Mutations in a minibinder against an Actinomycetota cupin

The target was a cupin domain-containing protein from Actinomycetota, possibly a single domain of it: MERWHLPSIEANGKREPRVLFSRPGCRAVLIDLNAGDELGAHRLHEHAVVEVVSGRLGLGVDGHDVECDAGTLLTFTPGETRSVRALEASRLLLLLAPWPGEGHFRDGEDADPKRMPANAAAPPLAP

The starting design was a 63-residue minibinder: GIENYKGYLLIFIEDHKNGEVYLFGIPDDSIKVYPAIAPKEFYDENKDKMAEYFYKFIKENFL

Structure prediction before any mutation:
Amino acid sequence: MERWHLPSIEANGKREPRVLFSRPGCRAVLIDLNAGDELGAHRLHEHAVVEVVSGRLGLGVDGHDVECDAGTLLTFTPGETRSVRALEASRLLLLLAPWPGEGHFRDGEDADPKRMPANAAAPPLAP
Amino acid sequence: GIENYKGYLLIFIEDHKNGEVYLFGIPDDSIKVYPAIAPKEFYDENKDKMAEYFYKFIKENFL
Repeated sequence: MERWHLPSIEANGKREPRVLFSRPGCRAVLIDLNAGDELGAHRLHEHAVVEVVSGRLGLGVDGHDVECDAGTLLTFTPGETRSVRALEASRLLLLLAPWPGEGHFRDGEDADPKRMPANAAAPPLAP
Repeated sequence: GIENYKGYLLIFIEDHKNGEVYLFGIPDDSIKVYPAIAPKEFYDENKDKMAEYFYKFIKENFL
């Protein structure tokens, strides 16, 4: 038996997600957001279950924002997309099931990444 | 945003206040997290390619 008390897990201050566990059938990820942060549209092959552990989220539903606070459980079907905004500092549990979902490897299954052309400008990413 | 890409769960957290996007790549078979940051303007202009760009960044900088 493994046990987590989600509200008491120490924040790392870097928005770095934390994989709580990853097993055949289910993956759990803890995500911390600062006030005003956004998780834009999502593309996942799994059912996504999101629990608001702390804070408050805004979700766009039919042209209206729906506010969700701590204790709210949300579900998204595979391929369903919504943006999530943190109305205040928030913590989310993300559960993905089944893990991996149907079609999960198809998007990258046969594609070892090919090197970009050597003359392409390097994208401005930094560690 | 959150998406599956070539054996990774990719998480993009947009910081509208500071004009940055925090990027995190988590291999499907481990608990490792590979971080990066990008200007939000670049992310907004290149959303369709950001997964590809970040995937290559991970391979070049962490692997």

All structures and effects described here were predicted by computation, and none was tested experimentally.

The first mutant was E14->K/D28->L. Binder E14, in strand 2, paired its backbone with the target's E38, while loop residue D28 touched R27 and W99 and hydrogen-bonded to H104. The predicted interaction lost strength against the starting design. K14 kept the pairing but no longer packed against E38, and L28 exchanged the H104 hydrogen bond for contact with P100. Removing a like-charge pair was evidently not enough, although neither mutation could be blamed alone.

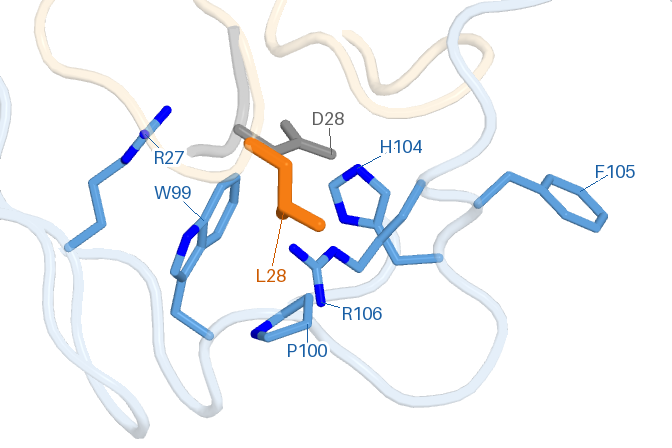
D28->L beside target R27, W99, P100 and H104, with the old side chain gray, the new one orange and target residues blue. Here and below, any dashes link polar atoms that lie close in one sampled model; only those that persist from model to model count as bonds in the text.

I13->K/A38->K altered two strand residues, one lying against target R15, L33 and D37, the other against L125. Its predicted affinity came out behind the starting design's. K13 hydrogen-bonded to the target backbone, but K38 found no stable partner and neighbouring binder residues lost packing on R15. A positive charge may have been unwelcome so near that arginine.

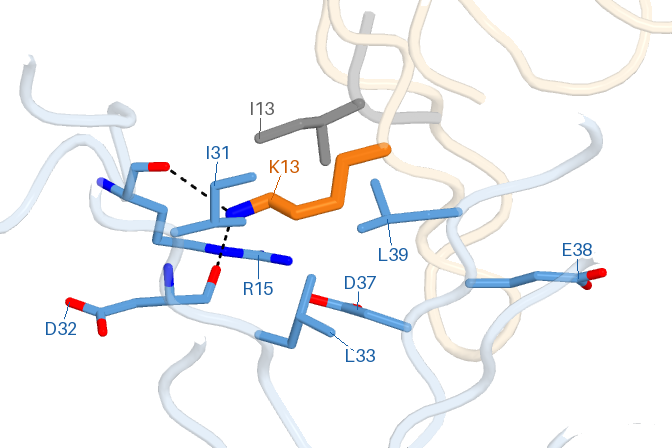
I13->K with target R15, D32, L33, D37 and L39.

Next came F24->L/I37->A. In strand 3, F24 covered target R15, E16 and P17, and in strand 4, I37 paired with A126. The change was predicted to hurt binding severely. L24 reached only P17 and A37 lost its contacts, suggesting that the smaller side chains could not fill these sites.

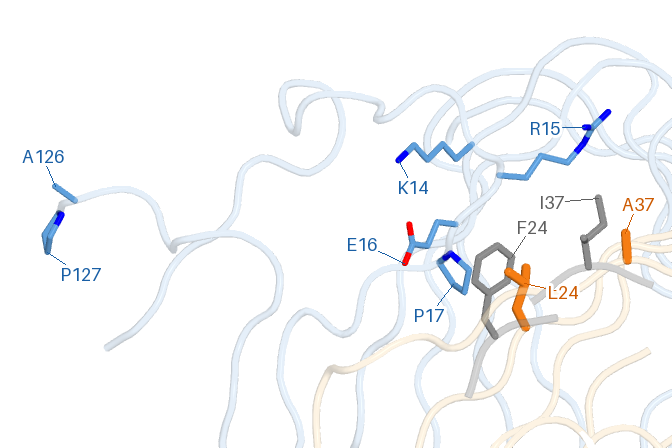
F24->L/I37->A with target R15, E16, P17 and A126.

D28->K/F57->Y revisited the loop beside target H104 and changed a helix residue resting on L125, A126 and P127. The modelled interaction kept about the strength of the starting design. K28 lost H104 but made backbone hydrogen bonds to R27 and W99, and Y57 still covered L125 and A126. The H104 bond therefore seemed dispensable here.

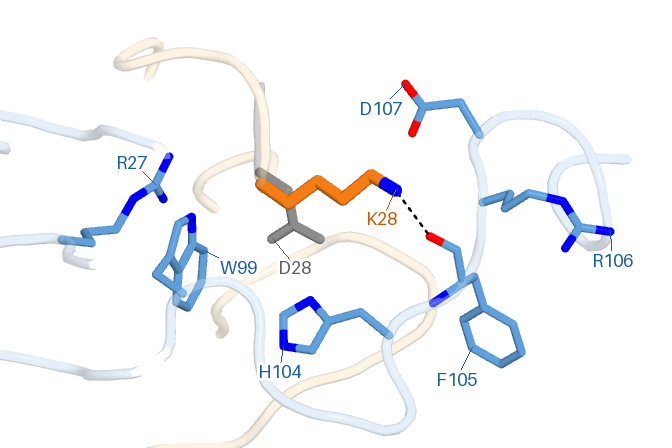
D28->K with target R27, W99 and H104.

In N4->T/A38->W/P39->F/K56->T, the original N4 bound target R43 to H45 and H104 from strand 1, while the other three touched L125, P124 and M116, respectively. Predicted affinity fell far behind that of the starting design. No reliable bound arrangement emerged, so the contacts offered no explanation.

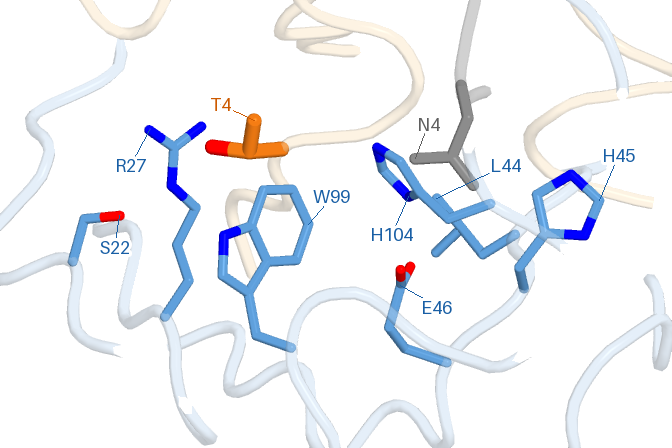
N4->T, laid onto the earlier design's pose, with target L44, H45 and H104.

A38->Y/F57->M replaced two residues that both touched target L125. It was predicted to hurt binding. Neither new side chain held a contact, and binder I37 came away from A126. Tyrosine may have been too bulky at 38, or methionine a poor substitute for the ring at 57.

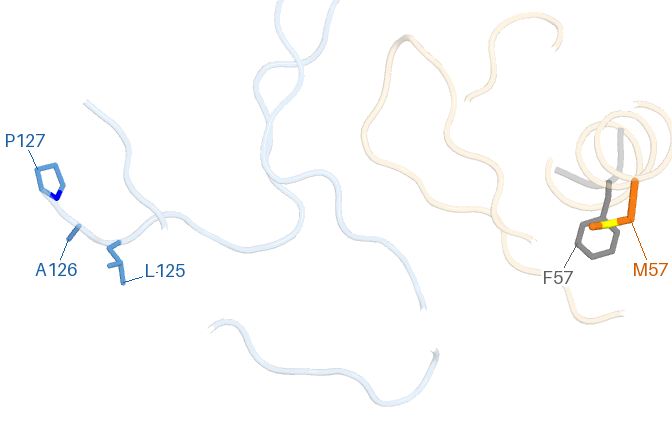
F57->M with target L125, A126 and P127.

D28->H/Y55->M combined another replacement beside target H104 with one at a helix position lacking stable target contacts. The computed interaction was about as strong as the starting design's. H28 bonded through its backbone to R27 and W99 and touched F105, while M55 stayed uninvolved. The backbone at 28 appeared to matter more than its charge.

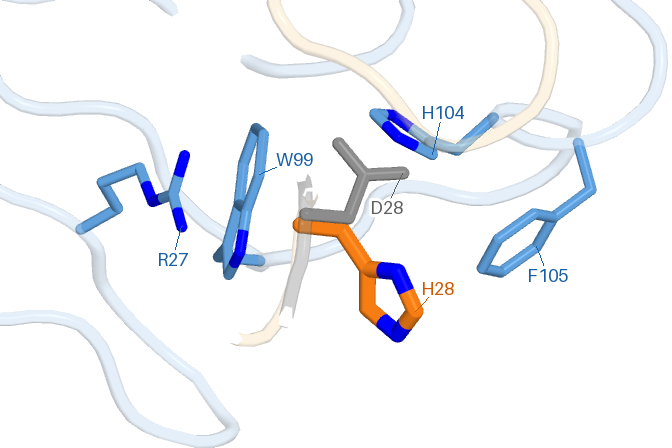
D28->H with target R27, W99, H104 and F105.

I31->D/K49->Y changed a loop residue lying on target V19 and a helix residue with no regular partner. Its predicted affinity came out ahead, making it the best design so far. D31 kept V19 and formed a salt bridge with R27, while Y49 and binder Y53 both gained contact with M116. Either the charge pair or the aromatic packing on methionine could have been responsible.

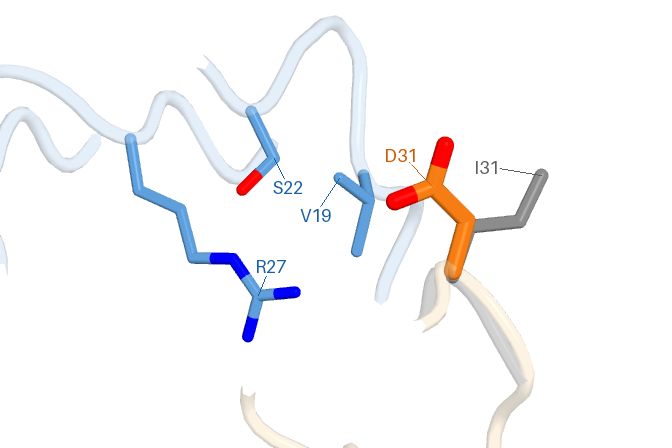
I31->D with target V19, S22 and R27.

On this background, N4->D/L9->Q replaced the asparagine bonded to target R43 and H104 and a strand 2 leucine touching L96. Predicted binding was essentially unchanged, and the pair was not kept. D4 hydrogen-bonded to H45 and H104 but sat near the acidic E46. Q9 bonded to R27 and touched W99, while binder D31 lost its salt bridge, so gains and losses may have cancelled.

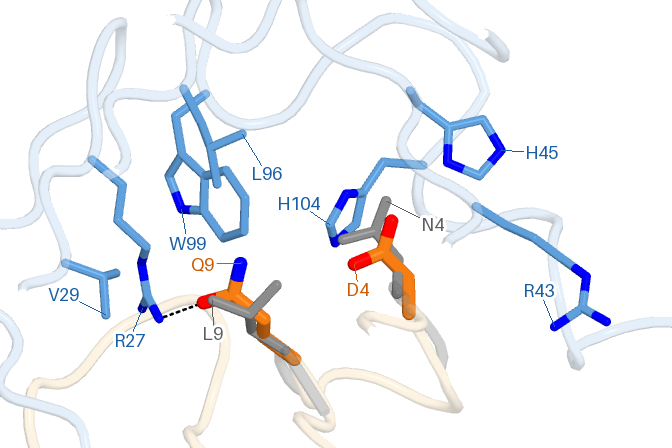
N4->D/L9->Q with target R27, H45, L96, W99 and H104.

I13->R/Y53->W changed the isoleucine against target R15, L33 and D37 and the helix tyrosine on M116 and P123. The predicted interaction was weaker than in the best design so far. R13 formed a salt bridge with D37, but binder D15 and Y22 lost their bonds to R15, and W53 lost M116. Like lysine before it, arginine at 13 seemed to disturb the contacts around R15.

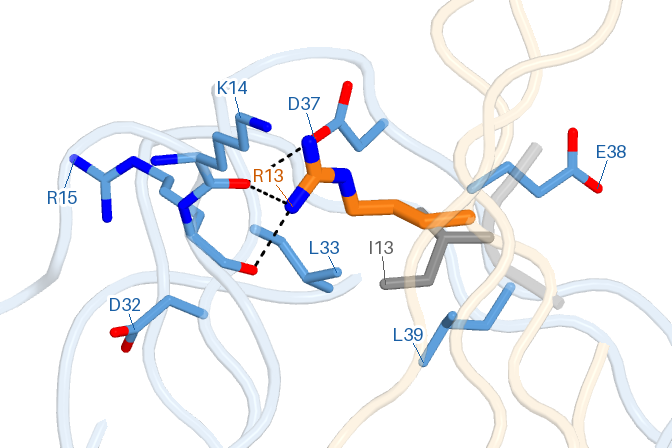
I13->R with target R15, L33 and D37.

L9->Q/A38->V again replaced the leucine on target L96, now together with the alanine on L125. Predicted affinity came out ahead, and both mutations were carried forward. Q9 again engaged R27 and W99 as the D31 salt bridge disappeared, V38 touched P123, and binder D28 added backbone bonds to S22 and W99. Since Q9 had brought no net gain alongside D4, the compact valine may have contributed, though it was never tested alone.

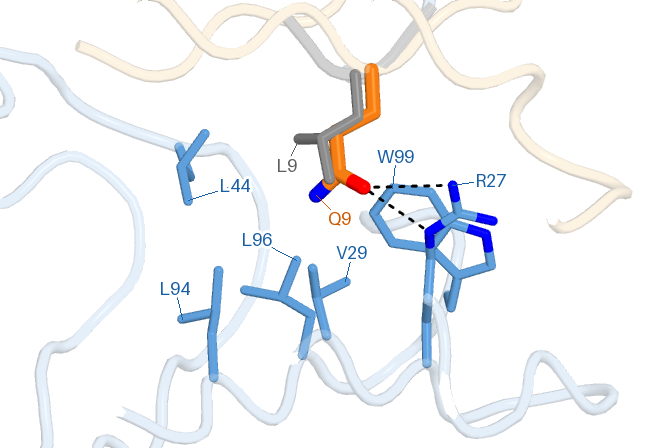
L9->Q with target R27, L96 and W99.

N4->D/H16->K/D29->Q/F57->Y followed. N4 now bonded to target H104, loop residue H16 bonded to E38, D29 grazed R27, and F57 rested on L125. The set was predicted to help binding and became the best design so far. D4 bonded to H45 and the F105 backbone, binder Y5 and K6 also engaged F105, and K16 formed a salt bridge with E38. Q29 remained peripheral and Y57 kept L125. The F105 contacts and the charge pair were plausible causes, but could not be separated.

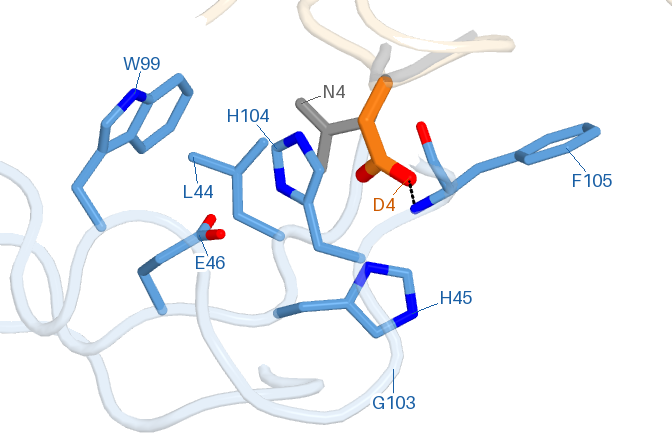
N4->D with target H45, H104 and F105.

K16->D/F42->V changed the lysine paired with target E38 and a helix ring lying on P123. The modelled interaction lost much of its strength. Neither replacement held a contact, and binder D4 and Y5 slipped off F105. Aspartate was probably repelled by E38, and valine was probably too short to reach the proline.

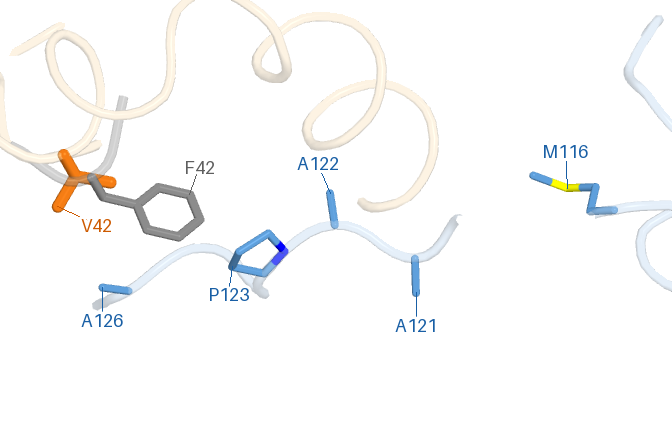
F42->V with target M116, A122 and P123.

In D4->S/Q9->L, the outgoing aspartate contacted target H45, H104 and F105, and the glutamine R27 and W99. Predicted affinity came out far behind the best design so far. S4 bonded to R43, H45 and E46, and L9 touched L96 and W99, but binder residues 4 to 6 all left F105. Strand 1 had returned towards its starting contacts, which apparently could not compensate.

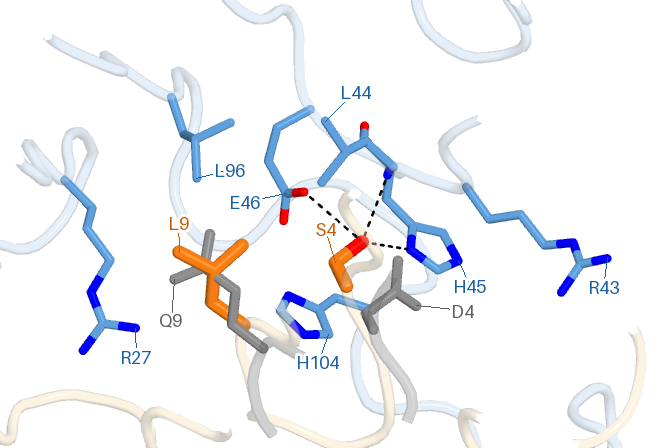
D4->S/Q9->L with target R27, R43, H45, E46 and L96.

The next mutant was E14->Y/Q29->S/F42->Y/N46->Q. E14 paired with target E38 and F42 lay on P123, while Q29 only brushed R27 and P100, and helix residue N46 brushed M116. These mutations were predicted to hurt binding. Y14 packed against E38, Y42 and Q46 engaged P123, and S29 stayed marginal. However, binder I37, V38 and D48 lost A126, L125 and K114, respectively, which may have outweighed the additions.

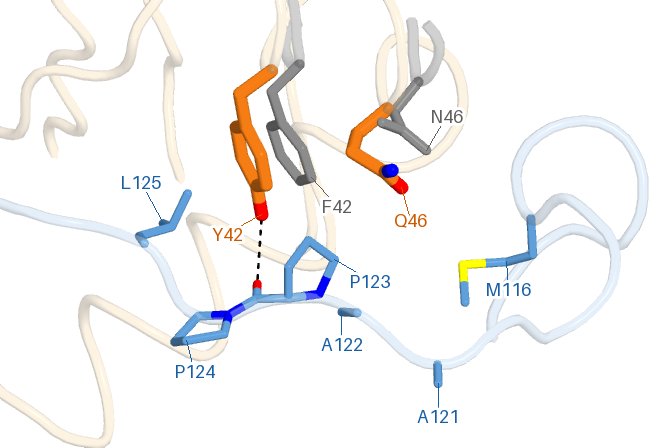
F42->Y/N46->Q with target M116, P123 and L125.

F12->M/Y57->V replaced a strand 2 residue that scarcely reached target E38 and L39, along with the tyrosine on L125. The computed interaction was far weaker than in the best design so far. M12 remained marginal, V57 lost L125, and binder D4 and Y5 lost F105. The result again suggested a need for a ring at 57, although removing F12 might also have unsettled the binder's fold.

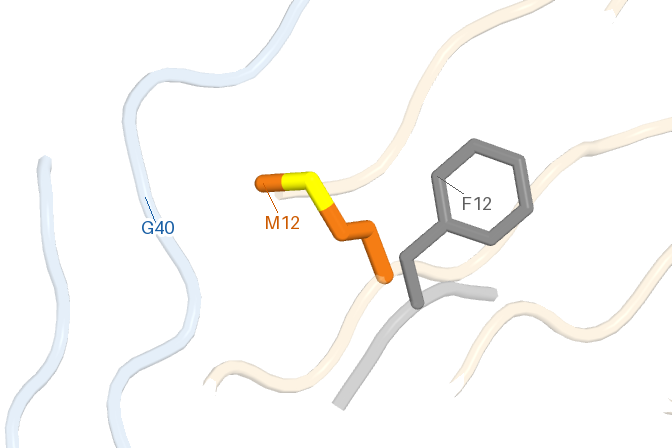
F12->M with target G40.

In D28->K/P35->L/F42->Y/Y49->H, D28 had contacted target S22, R27, W99 and H104, and P35 in strand 4 had grazed P127. F42 lay on P123, and Y49 spanned K114 to M116. Predicted affinity came out far behind. The binder shifted, L35, Y42 and H49 held no contacts, and strand 1 lost contacts with F105, though K28 kept R27 and W99. Because K28 had been tolerated earlier, the other mutations were likelier causes.

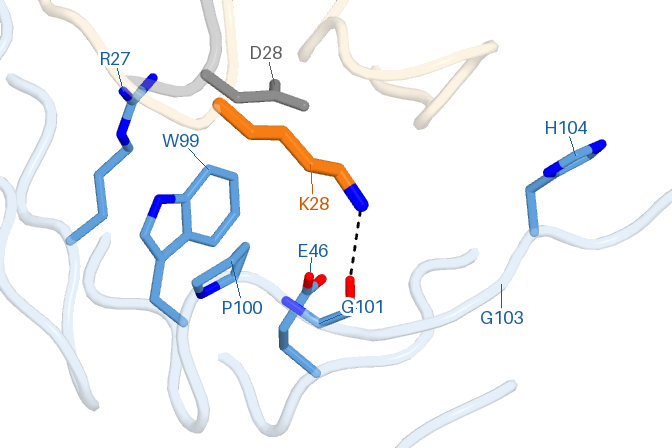
D28->K with target R27, W99, P100 and H104.

The best design overall thus carried N4->D/L9->Q/H16->K/D29->Q/I31->D/A38->V/K49->Y/F57->Y. It had a confidently modelled interface and was predicted to bind far better than the starting design: GIEDYKGYQLIFIEDKKNGEVYLFGIPDQSDKVYPAIVPKEFYDENKDYMAEYFYKYIKENFL

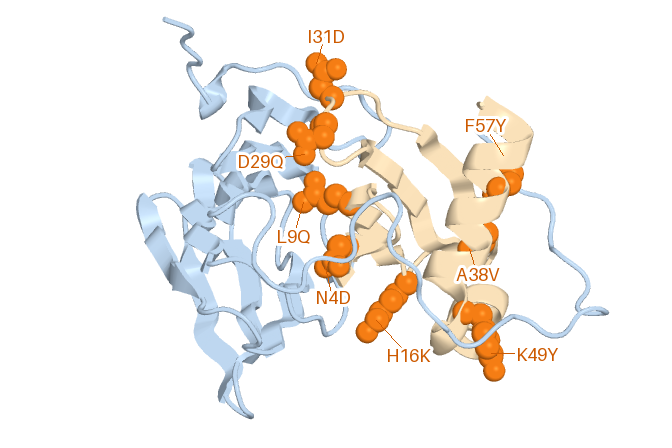
The final complex, with the target pale blue, the binder pale orange and side chains differing from the start as orange spheres.

Although mutations were always tested in combination, the predictions favored a consistent pattern. At the target's F105, they favored binder residues 4 to 7 lying alongside, with aspartate at 4, and glutamine at 9 reaching R27 and W99. Around target R15 to P17, they favored isoleucine at 13 and phenylalanine at 24, with binder D15 and Y22 holding R15. Target E38 suited a lysine at 16 and backbone pairing at 14. Position 28 accepted several polar side chains while its backbone held R27, and aspartate suited 31, although its salt bridge did not last.

Along the target's tail, from K114 to A126, the predictions favored aromatic residues at binder positions 42, 49, 53 and 57, isoleucine at 37 and a compact valine at 38. They argued against positive charge at 13, negative charge at 16, large side chains at 38, shrinking the rings at 24, 42, 49 or 57, and changes that drew strand 1 away from F105.